The surface this nanobody covers spans a pair of loops, the neighbouring helices and a patch of strand on its target, a beta-lactamase hydrolase-like protein phosphatase-like domain-containing protein from Alphaproteobacteria. Every structure here, like every gain, loss or tie, comes from computation rather than measurement.

Target sequence: MDIRRISEDYAVSPQIAVEDVAAIKAAGFRSVVCNRPDGEDAGQPPVAAIAEAAKAAGLDFRHVPVVSGAMTMDDVTAMAAALKDLPGPVFAYCRSGTRSANLYGFIKERGL

Starting nanobody (VHH): EVQLVESGGGLVQTGDSLRLSCAASGSDLSDWIMAWFRQAPGKQRELVARVLTPRLPYYADFAKVRFTISRDTAKQTVYLQMSSLRPEDTAVYYCAVRPVFRLYWGQGTQVTVSS

Predicted starting complex, target first:
């Protein structure tokens, strides 16, 4: 599992498996956010399976999907709202972590 | 493995315009931020502008009025349209692209603005 911390409160990762959720909890995260739409790749774990595993591990979960190459200001606003609702530290993932990192960067840049 | 090729620099007069281009290859950059930086002699490299999508550009304060960043996602190319150039805009302009933590840099293109 390739965790990349951006701040004390926020880290990003490539796609995770259901089995990774226990390690995310053990690493001290309180919330998981998926920034990836279902069905991007064959064999991609459904977001519902990750959400179920997160809930079972005592983690809050939010799905804030961002279409690759088509991030909008609405996406940034939705992610900002999710991050205000969720207990930190937050673990966010997409395919490579790039969308999750960009969302956070835009949120901070815009003071959201 | 990512390659960045800058073009469009040169010697111009105060008040002129220039358009810089940077073509990226070697990876799918659809989710990568593309940016322009500049470095004047004896100064630190500074952000000029960056863009992910046309709806999410960012400009440094000195660039907001006179410069426009854009990208062509299909060609994986980022542009910097510079207008009303001043001698203080004289610098090497660098293209940069960013996945999560690593910046990839081009070789730079010189812009010289004479009085």
């Amino acid at each position: 599992m390739d965790i990349r911390r951006i701040s004390e409160d926020y880290a990003v990762s490539p796609q995770i498996a259901v089995e990774d959720v226990a390690a995310i909890k053990a690493a001290g995260f309180r919330s998981v956010v998926c920034n990836r739409p279902d069905g991007e790749d064959a064999g991609q774990p459904p977001v519902a399976a990750i959400a179920e595993a997160a809930k079972a591990a005592g983690l809050d979960f939010r799905h804030v999907p961002v279409v690759s190459g088509a991030m909008t200001m609405d996406d940034v606003t939705a992610m900002a709202a999710a991050l205000k609702d969720l207990p930190g530290p937050v673990f966010a993932y997409c395919r490579s972590g790039t969308r999750s990192a960009n969302l956070y960067g835009f949120i901070k840049e815009r003071g959201l | 493995e990512v390659q960045l090729v800058e073009s469009g620099g040169g010697l111009v007069q105060t008040g002129d315009s220039l358009r810089l281009s940077c073509a990226a290859s070697g990876s799918d950059l659809s989710d990568w931020i593309m940016a322009w930086f500049r470095q004047a002699p004896g100064k630190q490299r500074e952000l000029v502008a960056r863009v992910l999508t046309p709806r999410l550009p960012y400009y440094a304060d000195f660039a907001k009025v006179r410069f426009t960043i854009s990208r062509d996602t299909a060609k994986q190319t980022v542009y910097l349209q510079m207008s009303s150039l001043r001698p203080e805009d004289t610098a090497v302009y660098y293209c940069a692209v960013r996945p999560v933590f690593r910046l990839y840099w081009g070789q730079g293109t010189q812009v010289t603005v004479s009085s």

Numbering runs sequentially along each chain, without an antibody scheme. Each step makes substitutions in the baseline, meaning the best binder so far, and is compared with it.

Step 1 is Val100Ile in the binder's CDR3: likely a better binder than the baseline. Valine rests against the target's Arg4, Gly97 and Thr98. In this model isoleucine keeps the latter two and trades Arg4 for the target's helical Ala101, so its extra carbon probably fills the space more completely. Ile100 is carried forward.

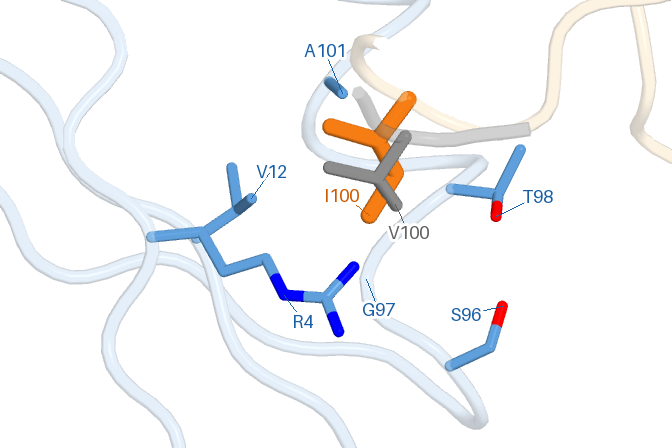
Val100Ile beside target Arg4, Gly97, Thr98 and Ala101, with the old side chain gray, the new one orange and target residues blue. The close-ups each come from a single predicted structure, whose polar contacts are dashed; the discussion ignores those that don't recur across predictions.

Step 2 makes two changes, Asp28Gln in CDR1 and Ile100Asn, and the predicted outcome is a steep decline. Binder Asp28 only grazes target Arg95, whereas Ile100 fits against target Gly97, Thr98 and Ala101. The variant cannot be placed reliably on the target. Burying a polar amide where isoleucine sat is a plausible cost, though the two substitutions are not separated.

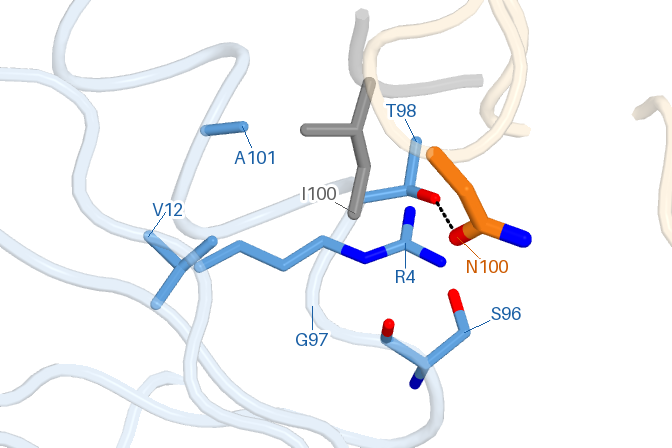
Ile100Asn, shown with target Gly97, Thr98 and Ala101.

In step 3, the Arg50Gln and Ile100Val variant looks like a worse binder than the baseline in the model. Arg50, in CDR2, forms a salt bridge with target Glu109, which the shorter, neutral glutamine hardly reaches. Valine keeps only target Thr98 among isoleucine's partners. Step 1 already favors isoleucine, so the price of losing the salt bridge itself is uncertain.

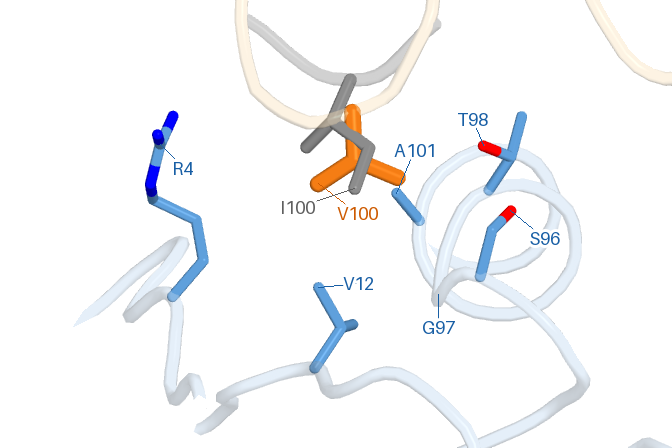
Ile100Val near target Gly97, Thr98 and Ala101.

Computed for step 4, Asp31Val with Arg50Phe: much weaker binding. In the baseline, CDR1's Asp31 forms a salt bridge with target Arg99, hydrogen bonds to target Ser68 and the Gly69 backbone, and lies against target Thr98, while its own backbone bonds to target Asn102. Valine cannot make those polar side-chain interactions, and phenylalanine cannot pair with the charge of target Glu109. Either loss could explain why no dependable pose emerges.

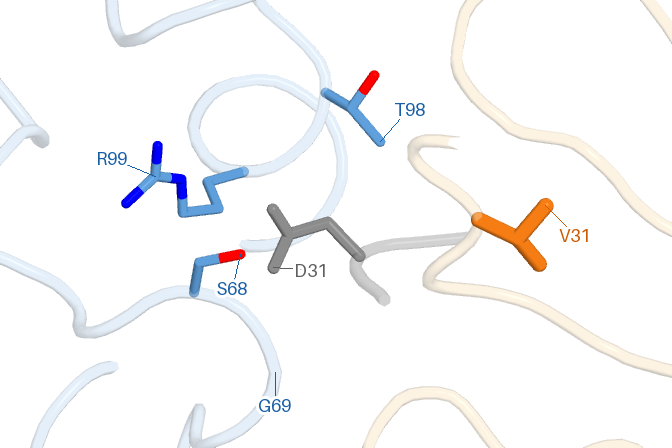
Asp31Val, with the variant laid onto the earlier design's pose, beside target Ser68, Gly69, Thr98 and Arg99.

Built into the baseline in step 5, Phe101Val is predicted to leave binding about the same. The CDR3 phenylalanine lies on the target's strand residues Arg4 and Ile6, and valine just brushes Ile6. Meanwhile the backbone of binder Pro99 gains a hydrogen bond to target Thr98, which may offset the lost packing. The baseline keeps Phe101.

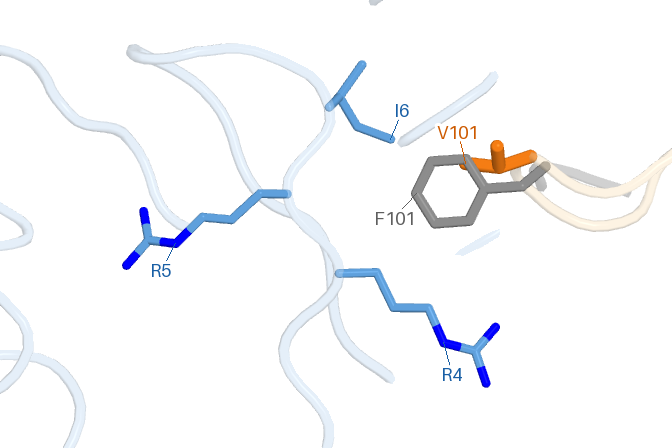
Phe101Val against target Arg4, Arg5 and Ile6.

As a result of Arg55Glu and Tyr58Trp, both in CDR2, predicted affinity rises sharply in step 6. Arg55 makes only glancing contact with target Thr72, but glutamate settles against it and hydrogen bonds to the backbone of target Met73. That residue begins a helix, where exposed backbone NH groups generally welcome a carboxylate. Either ring at binder position 58 only skims target Glu109. The contacts point to Glu55, without isolating it, and both substitutions join the baseline.

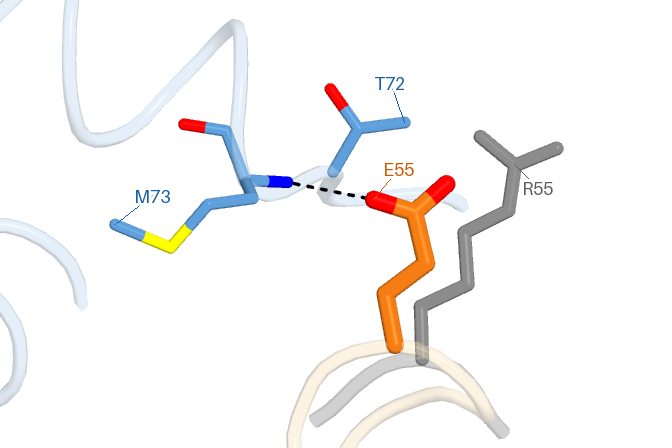
Arg55Glu next to target Thr72 and Met73.

Step 7 is Asp31Glu with Leu56Ser: likely a far poorer binder than the baseline. The model finds no trustworthy placement for it. Glutamate keeps the charge, but its added length may upset the bonds to target Ser68, Gly69 and Arg99. Serine, for its part, removes a CDR2 leucine that nestles against target Met71 and Phe106, a hydrophobic patch ill suited to a small hydroxyl.

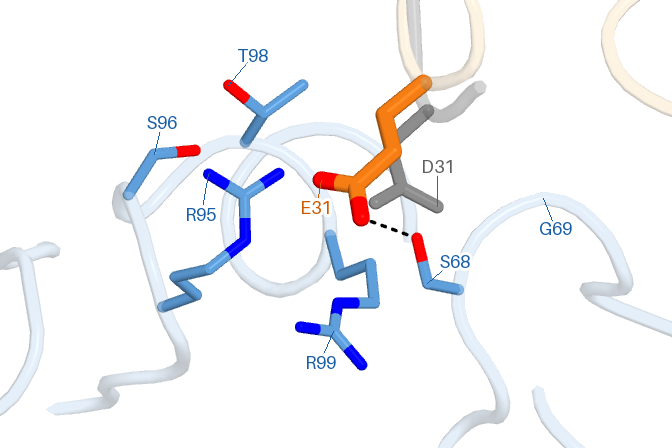
Asp31Glu among target Ser68, Gly69, Thr98 and Arg99.

Step 8 changes CDR3 with Arg98Leu and Arg102Asp, and the computed result is a large decline. Neither position holds a lasting contact with the target before or after, and the only loss is binder Phe101's packing on target Ile6. That hardly explains the size of the drop. An altered loop shape or the substantial shift in charge might contribute.

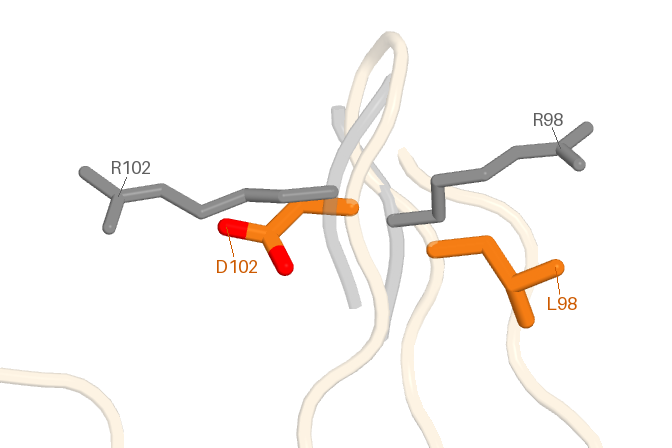
Arg98Leu and Arg102Asp, with no target residue near enough to draw.

In step 9, the modelled Arg50Leu and Glu55Asn variant looks like a much worse binder than the baseline. Its position on the target is unresolved. Leucine cannot form the salt bridge to target Glu109, and asparagine is shorter than the glutamate that reaches the target's Met73 backbone, as well as uncharged. Disturbing both polar anchors of CDR2 together is a likely cause.

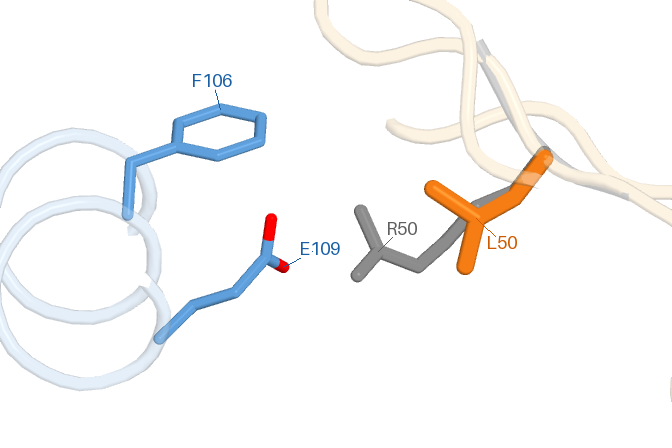
Arg50Leu near target Phe106 and Glu109, with the variant superimposed on the earlier design's pose.

Computed for step 10, Pro99Lys with Phe101Leu: essentially unaltered binding. Binder position 99 stays peripheral, with proline grazing target Thr98 and Asn102 and lysine grazing target Ser96 and Thr98. Leucine takes over the packing on target Arg4 and Ile6, while binder Ile100 exchanges target Arg4 for Val12. An aromatic ring seems dispensable here, but the baseline stays as it is.

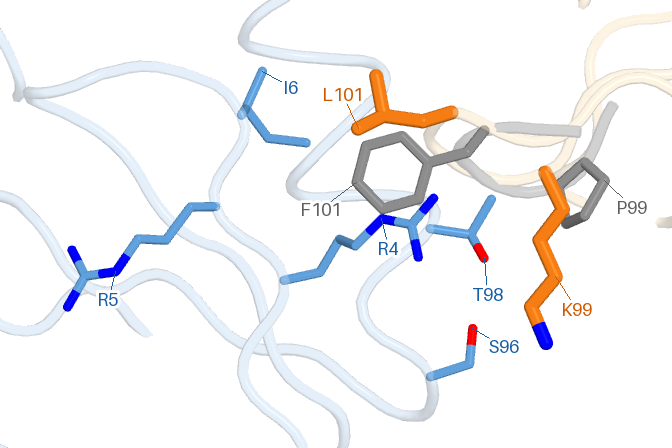
Phe101Leu and Pro99Lys with target Arg4, Ile6, Ser96 and Thr98.

Introduced alone in step 11, Asp31Pro is expected to loosen binding severely. Proline has no carboxylate for target Ser68, Gly69 and Arg99, and it also restricts the backbone and removes its NH. No convincing pose remains. This single substitution shows that the position matters in the model, although lost bonds and a distorted CDR1 cannot be told apart.

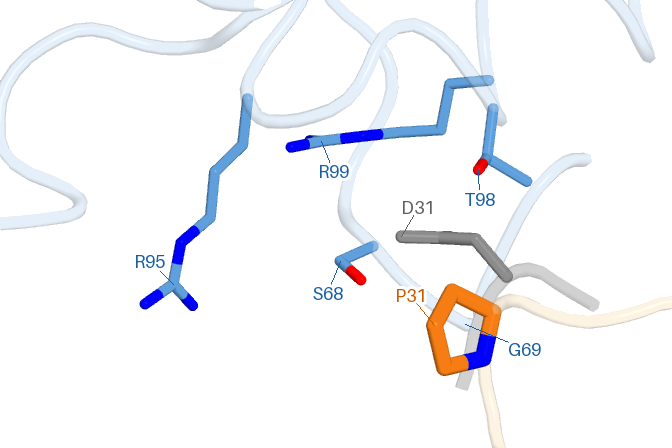
Asp31Pro facing target Ser68, Gly69, Thr98 and Arg99.

With Glu55Tyr in step 12, predicted affinity decreases. Tyrosine still leans on target Thr72, and binder Leu56 picks up contact with target Met73, but the hydrogen bond to the Met73 backbone disappears. This suggests that glutamate's bond and charge offer something at the helix start that bulk cannot replace.

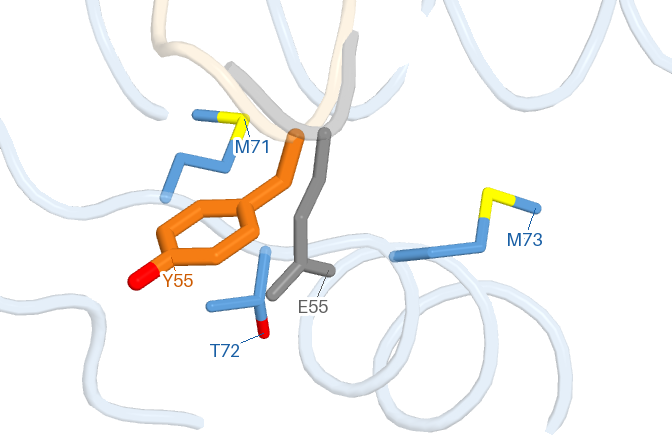
Glu55Tyr alongside target Met71, Thr72 and Met73.

Step 13 is Thr53Asp in CDR2: likely a much poorer binder than the baseline. Threonine tucks against target Ala70 and Met71 and hydrogen bonds to the Met71 backbone. With aspartate, the model cannot settle on a binding arrangement. A carboxylate lacks both the hydroxyl donor and the methyl group, and is probably costly to strip of water so close to this loop.

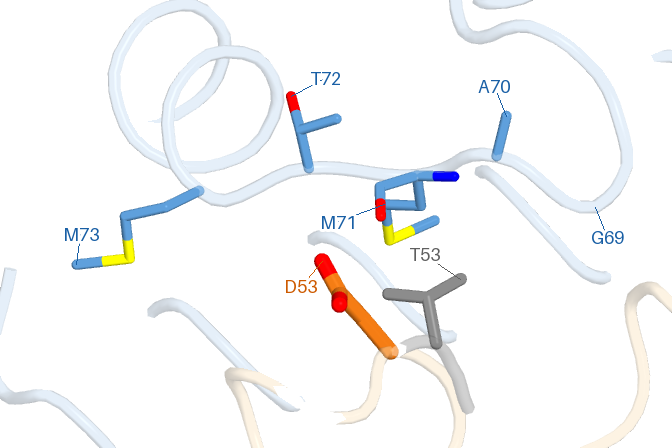
Thr53Asp beside the target stretch from Gly69 to Met73.

Step 14 brings in Leu29Val in CDR1 and Pro57Thr in CDR2, and the predicted outcome is an improvement. The contacts explain little: binder position 29 has no consistent partner in either form, and Thr57 adds only a faint touch on target Arg110. One or both substitutions may help the loops sit more favorably. Both are carried forward.

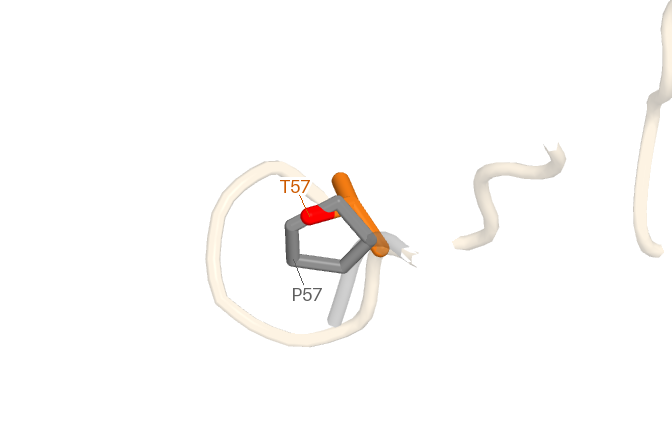
Pro57Thr, with no target residue within drawing distance.

In step 15, the Ser30Asn and Phe101Pro variant is modelled as a worse binder than the baseline. CDR1 position 30 remains at the fringe near target Gly69, but proline gives up the contacts with target Arg4 and Ile6 entirely. Binder Ile100 also loses target Thr98, and binder Leu52 loses target Asn102. A new hydrogen bond from binder Asp28 to target Ser96 apparently fails to compensate. Proline may reshape CDR3 in a way that valine and leucine do not, though Asn30 could share the blame.

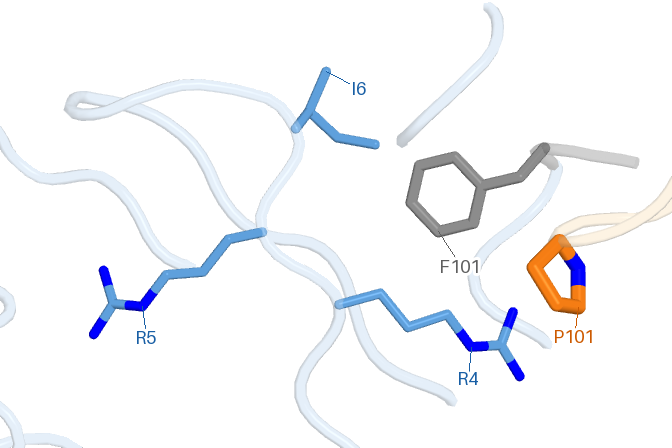
Phe101Pro shown with target Arg4, Arg5 and Ile6.

Computed for step 16, Thr53Ser with Ile100Val: weaker binding. Each substitution removes one carbon. Serine preserves the backbone bond to target Met71 but loses the packing on Ala70 and Met71, and valine merely brushes target Arg4 and Thr98. Elsewhere, binder Glu55 shifts from target Thr72 to Met73, binder Leu56 also meets Met73, and binder Thr57's backbone bonds to target Arg110. These gains seem too small to repay the looser fit.

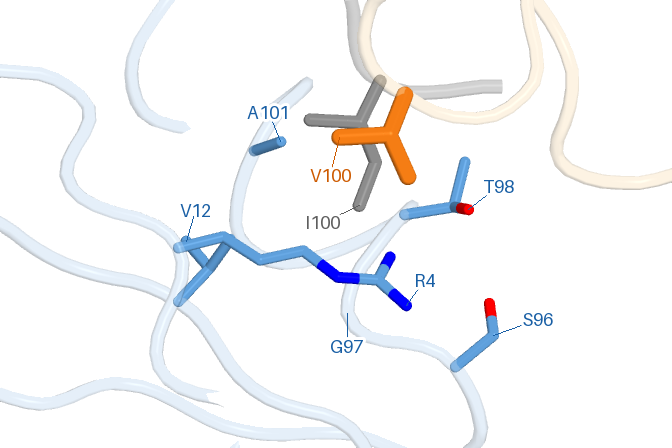
Ile100Val amid target Arg4, Gly97, Thr98 and Ala101.

Built into the baseline in step 17, Leu52His and Phe101Val are predicted to loosen binding greatly. In CDR2, histidine retains leucine's contacts with target Met71, Asn102 and Phe106 and even adds a hydrogen bond to Asn102, while valine scarcely reaches target Arg4 and Ile6. Since Phe101Val alone is neutral on the earlier baseline of step 5, suspicion falls on His52. A polar ring may be expensive to bury between methionine and phenylalanine, even with the extra bond.

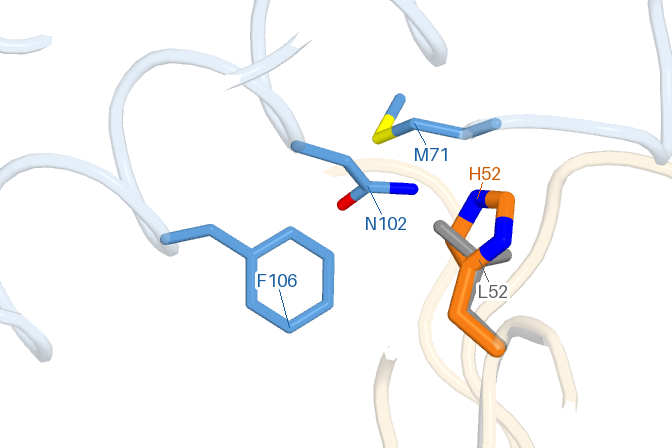
Leu52His against target Met71, Asn102 and Phe106.

The best design overall comes from step 14 and carries Leu29Val, Arg55Glu, Pro57Thr, Tyr58Trp and Val100Ile. It is predicted to bind far better than the starting nanobody, with a confidently modelled interface.

Final sequence: EVQLVESGGGLVQTGDSLRLSCAASGSDVSDWIMAWFRQAPGKQRELVARVLTPELTWYADFAKVRFTISRDTAKQTVYLQMSSLRPEDTAVYYCAVRPIFRLYWGQGTQVTVSS

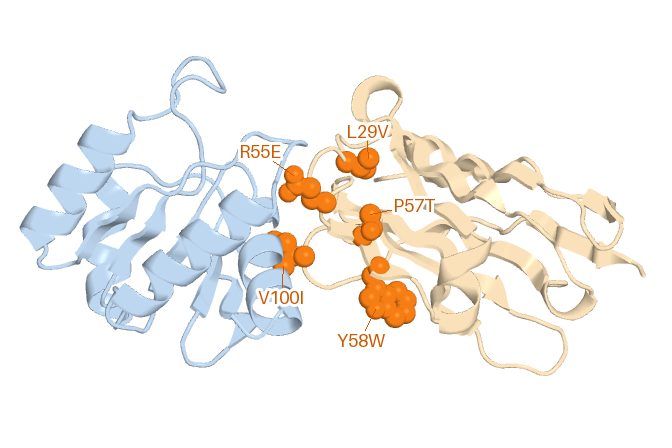
The whole final complex, with the target pale blue, the binder pale orange and side chains that differ from the start as orange spheres.

For this target, the predictions favor well-fitted polar anchors around hydrophobic packing. The binder's anchors are Asp31 at target Ser68, Gly69 and Arg99, Thr53 at the target's Met71 backbone, and Glu55 at the start of the target's Met73 helix. Binder Arg50 opposite target Glu109 also looks worth keeping, though it is never replaced on its own.

For packing, the models favor binder Leu52 and Leu56 over target Met71 and Phe106, next to the unvaried binder Ile33, and isoleucine over valine at binder position 100. Binder position 101 is more forgiving, accepting phenylalanine, valine or leucine.

The clearest things to avoid in the binder are proline at 31, aspartate at 53 and tyrosine in place of Glu55. Paired substitutions also warn against other replacements for Asp31, polar residues at 52, 56 or 100, proline at 101, and the combination of Arg98Leu and Arg102Asp, which is predicted to be costly even though neither position steadily touches the target.